Client: The site on this putative pre-16S rRNA nuclease from Pseudomonadota mixes greasy side chains, long charged ones and exposed backbone. How does a nanobody satisfy all three?

The target is: MSLAAVPHLTAGLQTFLAFDFGLQRTGVATGNVLTRTATPQATIAATGDARLKAIELRIREWQPDALVVGIPFHPDGASHENTRRAQKFSRQLRARFGLKVFEVDERYSTTEALAGGAADADAASACIILEQFLRSLP

The starting nanobody is: QVQLVESGGGLVQAGGSLRLSCAASGFSVSNLYAAWYRQAPGKEREWVAAITGYGGTTKYADSVKGRFTISRDNAKNTVYLQMNSLKPEDTAVYYCYVQYTADYWGQGTQVTVSA

Folding the sequences together gives this model.
Amino acid sequence: MSLAAVPHLTAGLQTFLAFDFGLQRTGVATGNVLTRTATPQATIAATGDARLKAIELRIREWQPDALVVGIPFHPDGASHENTRRAQKFSRQLRARFGLKVFEVDERYSTTEALAGGAADADAASACIILEQFLRSLP
Amino acid sequence: QVQLVESGGGLVQAGGSLRLSCAASGFSVSNLYAAWYRQAPGKEREWVAAITGYGGTTKYADSVKGRFTISRDNAKNTVYLQMNSLKPEDTAVYYCYVQYTADYWGQGTQVTVSA
């Protein structure tokens, strides 16, 4: 069960910035509880500290109340290397920006948004992650 | 070892004030998301107030706006909740929350507001 399914942990949070973490590229989406929809944003093609600086600029631009990170697992729920990397990324966001960070299990995502083309795949994946999170809110 | 310890609760008459403290050890709270929650008997735990890292933006539940103030003292590694104009409806166990490597919760401190 994700933290997003516990209403008292999401109270007071209205706007969100979501990430589909990848080693080279990070998909980005914005959304809010009023519409419960996600809007794709430009993918971050940076790594390491440069990625965190790019995220800082997005945070200044969008002023989100909280952040959302997709966490990939094996289909049976077992962790793999990318699981641990995404969880580390989540911890970096917590420490760097001091915003509430939610983790979303990517196994429950749909594949329909990924059919939209290679250039939009990262942003589409971030939208799927964020819409899954928003639909889980009361 | 990471630990959050709340203090400052007690019995107070309606209209009174209390200041709750949440002392952190094993890590610094200075740039982390921190919040206060409360739980009255038979009710779900509810959010009361939050303070973000960097910049220290504060937010409050509608039920406490204008009466409660969340703050942080980095030198003391402590998060505070100043509660003014207390009402019997504020009676609850108050919990400190900090998000760091995990979700960390304090043990809670009882606040009782008598009519």

Consultant: It has to cover hydrophobic surface while supplying partners for the polar groups it buries. All structures and outcomes here are computed predictions, untested by experiment. Numbering is sequential along each chain, not by an antibody scheme.

Initially, the binder's framework residues Tyr37 and Trp105 rest on target Leu9, and Trp47 on target Ala11 and Gly12. CDR1 and CDR2 cover the target's Phe97–Lys100 stretch, while CDR3 reaches its Arg94, Lys100 and Val101.

Client: How would you describe the impact of the binder substitution Gln99→Trp?

Consultant: Strongly negative, the prediction says. This CDR3 glutamine lies against target Arg94 and Lys100 and hydrogen-bonds to the target's Val101 backbone. With tryptophan, no reliable pose emerges. A bulky ring probably cannot replace the slender amide.

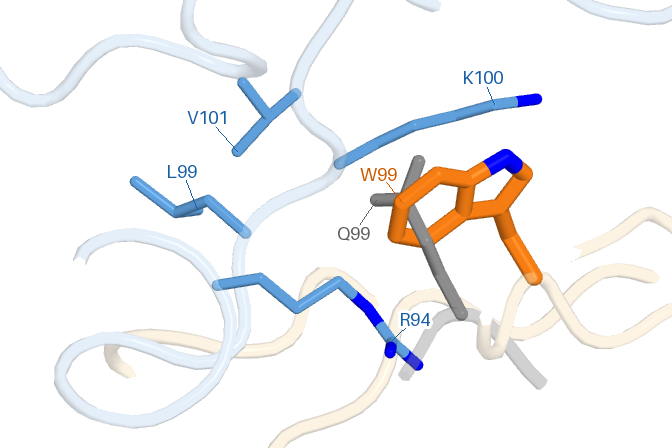
Gln99→Trp near target Arg94, Lys100 and Val101, with the old side chain gray, the new one orange and target residues blue. Each close-up shows one of several predicted models, with close polar atoms joined by dashes; a bond that most other predictions lack is treated as absent in the text.

Client: How does Tyr97→Asp with Ala102→Leu look?

Consultant: Poor; predicted binding deteriorates sharply. In CDR3, Tyr97 touches and hydrogen-bonds to target Lys100, while Ala102 only grazes target Arg94. The variant has no convincing placement. Aspartate may be too short to reach the lysine, though the leucine could also be responsible.

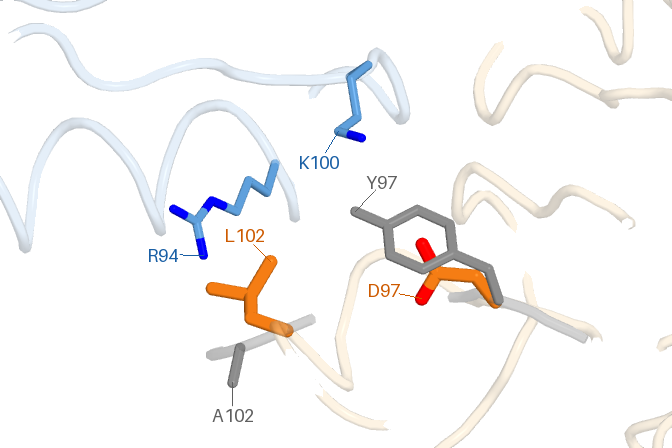
Tyr97→Asp and Ala102→Leu, overlaid on the earlier pose near target Arg94 and Lys100.

Client: Is the Tyr97→Phe, Tyr100→Leu variant predicted to bind more strongly?

Consultant: No, it appears to bind far more weakly. Phe97 still meets target Lys100 but loses the hydrogen bond, while Leu100 in CDR3 keeps the backbone bond to target Arg94. That points to the missing hydroxyl, without isolating it.

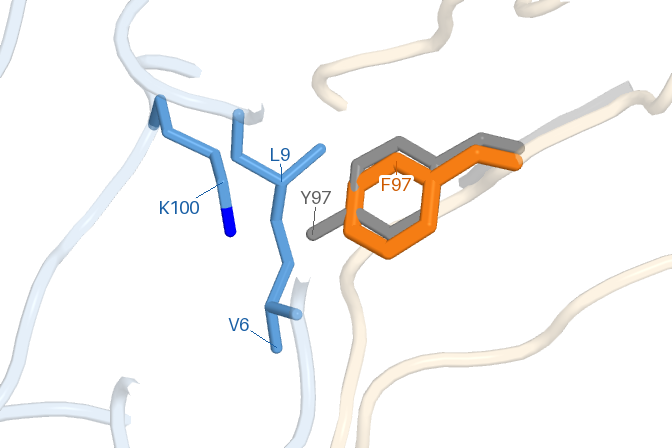
Tyr97→Phe near target Val6, Leu9 and Lys100.

Client: Does Lys59→Tyr with Gln99→Tyr retain, exceed or fall short of the running best's binding?

Consultant: It is predicted to fall far short, with no dependable pose. Lys59 in CDR2 forms a salt bridge with target Asp65 and a hydrogen bond to the target's Gly12 backbone. Tyrosine removes that charge, and Gln99's amide goes too, so either loss could matter.

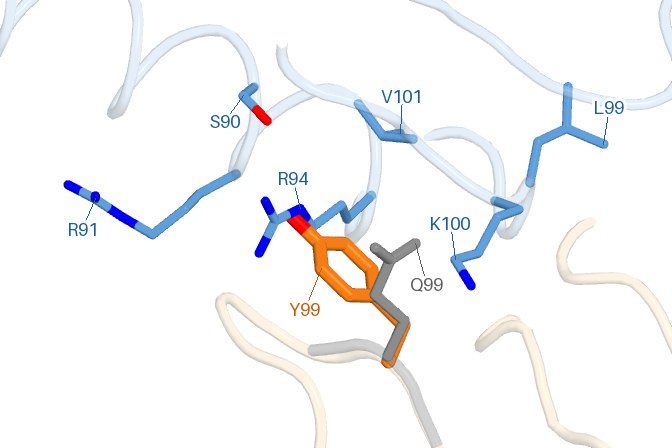
Gln99→Tyr, overlaid on the earlier pose near target Arg94, Lys100 and Val101.

Client: What is the impact of Tyr33→Ile?

Consultant: Very negative, most likely. This CDR1 ring lies against target Leu99 and Lys100, and with isoleucine the predicted complex becomes uncertain. Hydrophobicity alone seems insufficient; the ring's reach or flat shape may be needed.

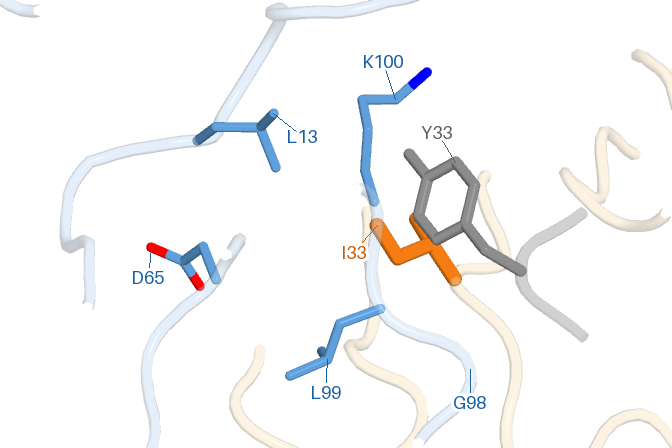
Tyr33→Ile near target Gly98, Leu99 and Lys100.

Client: How does Asn31→Gly with Tyr100→Ala look?

Consultant: Promising: predicted binding improves, making this the running best. Position 31 in CDR1 skims target Arg94, Ala95 and Gly98, and as glycine also brushes target Phe97. Ala100 preserves the backbone bond to target Arg94, which needs no ring. These small contact changes do not explain the gain or show which substitution supplies it.

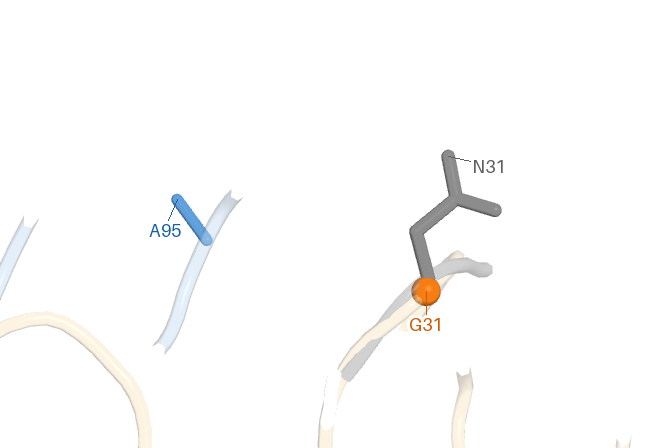
Asn31→Gly near target Ala95.

Client: Is the Tyr54→Asp, Gln99→Arg variant predicted to bind more strongly?

Consultant: No, much more weakly, and it finds no credible pose. Tyr54 in CDR2 covers target Ile59 and Phe97 and shares a backbone hydrogen bond with the latter. Aspartate would put charge on that greasy patch, while Arg99 would face the target's positive Arg94 and Lys100. Either could be costly.

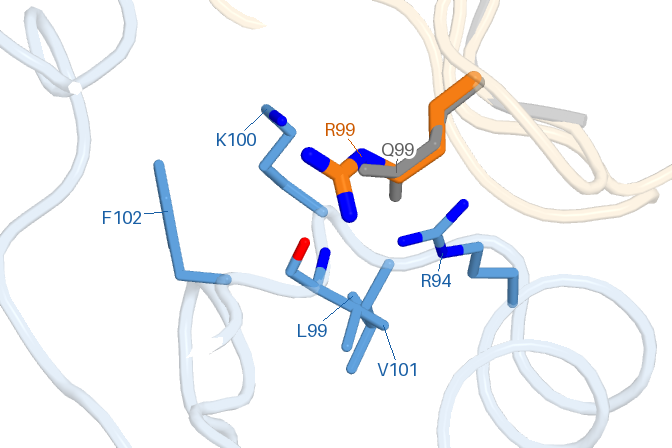
Gln99→Arg, overlaid on the earlier pose near target Arg94, Lys100 and Val101.

Client: How does Thr52→Asn compare with the running best?

Consultant: It exceeds it in predicted binding and is carried forward. Both residues at this CDR2 position rest against target Leu99, so the contacts leave the gain unexplained.

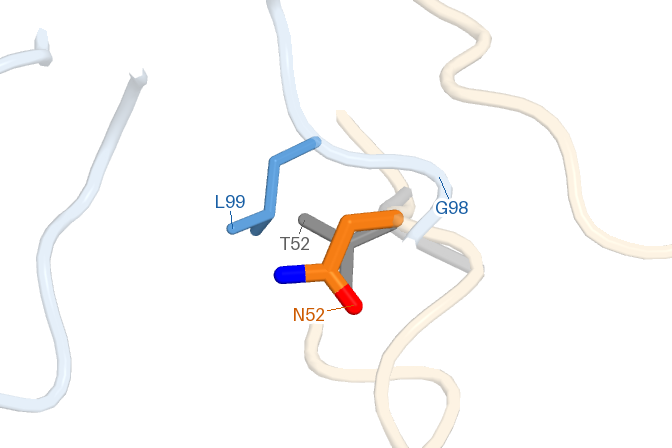
Thr52→Asn near target Gly98 and Leu99.

Client: How would you describe the impact of Leu32→Phe with Tyr33→Asp?

Consultant: Severely negative, by prediction, leaving no trustworthy pose. Leu32 in CDR1 only skims target Arg94, Ala95 and Gly98, whereas Tyr33 sits against target Leu99 and Lys100. Losing that ring is a plausible cause, as with isoleucine, although Phe32 may contribute.

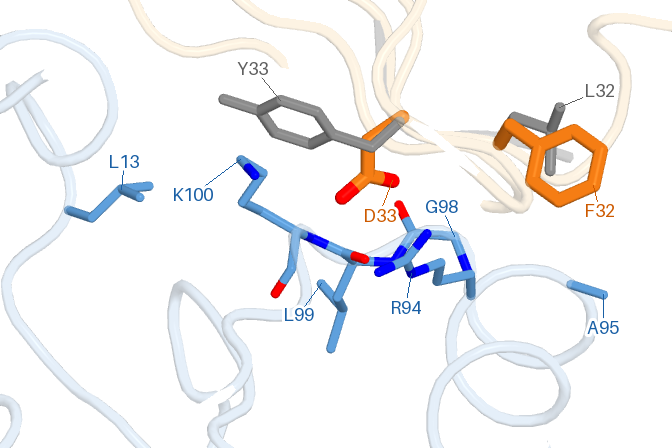
Leu32→Phe and Tyr33→Asp, overlaid on the earlier pose near target Arg94, Leu99 and Lys100.

Client: How does Gly31→Glu look?

Consultant: Poor; predicted binding declines. Glutamate still grazes target Arg94, without a salt bridge, and no longer brushes target Phe97. Binder Gln99 gains hydrogen bonds to target Lys100 and the target's Leu99 backbone, but binder Tyr54 loses its packing against target Ile59 and Leu99. The new bonds apparently fail to compensate.

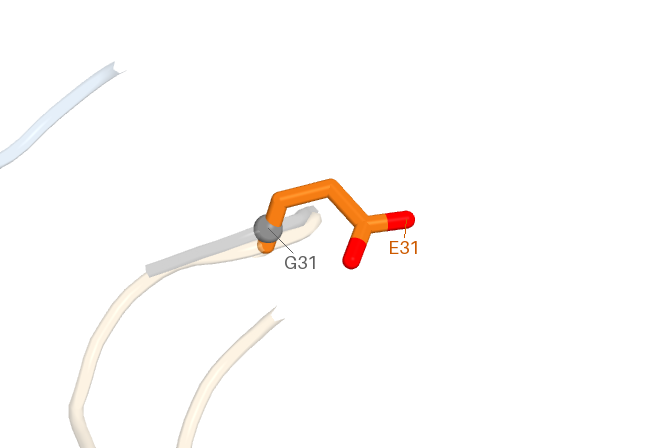
Gly31→Glu, with no target residue near enough to be drawn.

Client: Is the Tyr54→Trp, Gly55→Arg variant predicted to bind more strongly?

Consultant: Yes, it appears to, and it becomes the running best. Trp54 keeps tyrosine's contacts with target Ile59, Phe97 and Leu99, including the backbone bond, and extends to target Glu56 and Arg60. Its neighbor Arg55 just reaches target Arg60, where glycine had no steady contact. Binder Arg45 loses contact with target His8. The broader ring is the likelier contributor, but it is not tested alone.

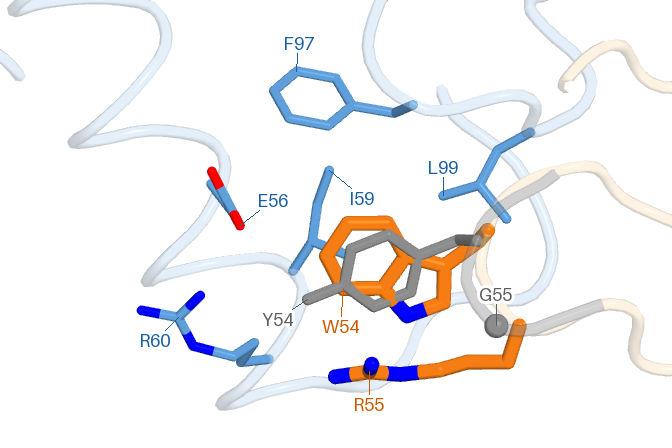
Tyr54→Trp and Gly55→Arg near target Glu56, Ile59, Arg60, Phe97 and Leu99.

Client: Does Asn52→Arg with Arg55→Asn retain, exceed or fall short of that binding?

Consultant: It falls far short in the prediction, with no settled pose. Arg55 has little contact to lose, so I suspect the long, charged Arg52 fits badly where asparagine meets target Leu99.

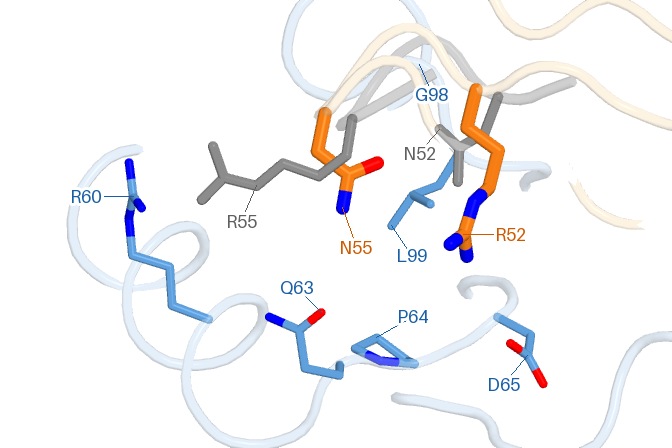
Asn52→Arg and Arg55→Asn near target Arg60, Asp65 and Leu99.

Client: What is the impact of Tyr97→Arg with Ala100→Ser?

Consultant: Strongly negative, most likely, and the modelled pose changes. The bonds to target Lys100 and Arg94 disappear. Arg97 instead forms a salt bridge with target Glu61 and leans on target Trp62, while Ser100 grazes target Asn32, Thr35 and Thr37. Repulsion between Arg97 and target Lys100 may disfavor the original placement.

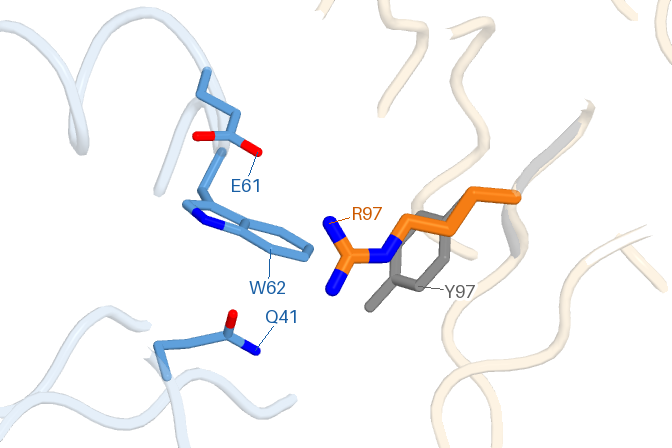
Tyr97→Arg, with the old binder overlaid on the new pose near target Gln41, Glu61 and Trp62.

Client: How does Trp54→Val with Tyr97→Phe look?

Consultant: Poor; predicted binding drops steeply. Valine gives up tryptophan's broad coverage and backbone bond, keeping only a faint touch on target Phe97. Phe97 of the binder lies against target Lys100 without hydrogen-bonding. Both losses plausibly count.

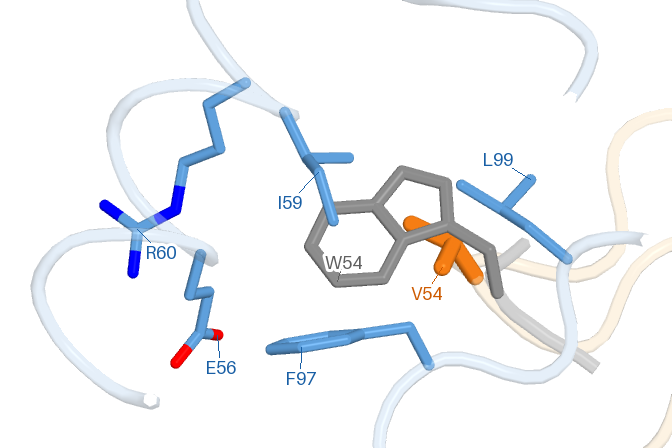
Trp54→Val near target Glu56, Ile59, Arg60, Phe97 and Leu99.

Client: Is the Tyr33→Leu, Gly53→Ile variant predicted to bind more strongly?

Consultant: No, far more weakly, and its placement is unresolved. Leucine removes the ring beside target Lys100. Gly53 in CDR2 bonds backbone to backbone with target Gly98, a close approach that isoleucine might obstruct. Their effects cannot be separated.

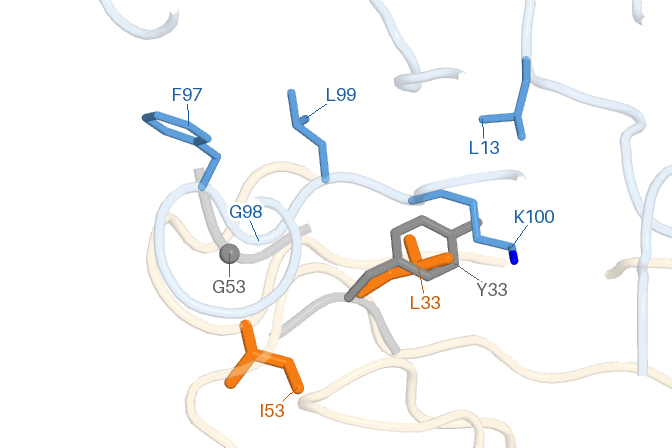
Tyr33→Leu and Gly53→Ile, overlaid on the earlier pose near target Gly98, Leu99 and Lys100.

Client: Which design is best overall?

Consultant: The one carrying Asn31→Gly, Thr52→Asn, Tyr54→Trp, Gly55→Arg and Tyr100→Ala. It is predicted to bind far better than the start, with a confidently modelled interface.

Its sequence is: QVQLVESGGGLVQAGGSLRLSCAASGFSVSGLYAAWYRQAPGKEREWVAAINGWRGTTKYADSVKGRFTISRDNAKNTVYLQMNSLKPEDTAVYYCYVQATADYWGQGTQVTVSA

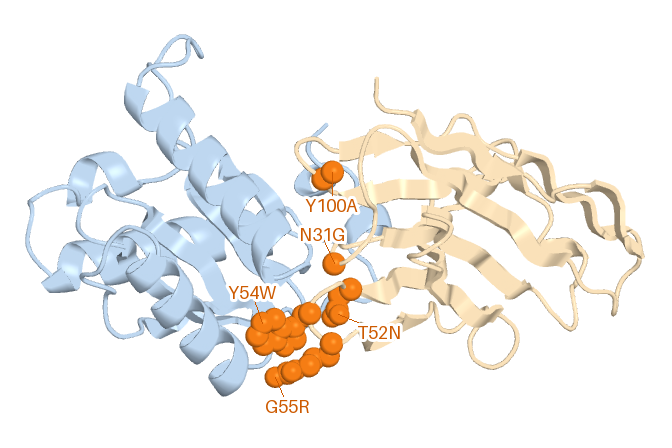
The final complex, with the target pale blue, the binder pale orange and side chains that differ from the start as orange spheres.

Client: What does this target want from a binder?

Consultant: The predictions favor a broad aromatic at binder position 54, covering the patch around target Ile59 and Phe97. They favor Tyr33's ring and Tyr97's hydroxyl at target Lys100, and Gln99's slim amide at the target's Val101 backbone. Asparagine suits position 52, and glycine suits 31 better than glutamate does.

The favored design also keeps Lys59 paired with target Asp65, framework aromatics over target Leu9, Ala11 and Gly12, and backbone bonds from Gly53 to target Gly98 and from Ala100 and Thr101 to target Arg94.

The predictions argue against bulk at 99, losing the rings at 33 or 54, replacing Tyr97, and arginine at 52, though several of those warnings rest only on paired substitutions.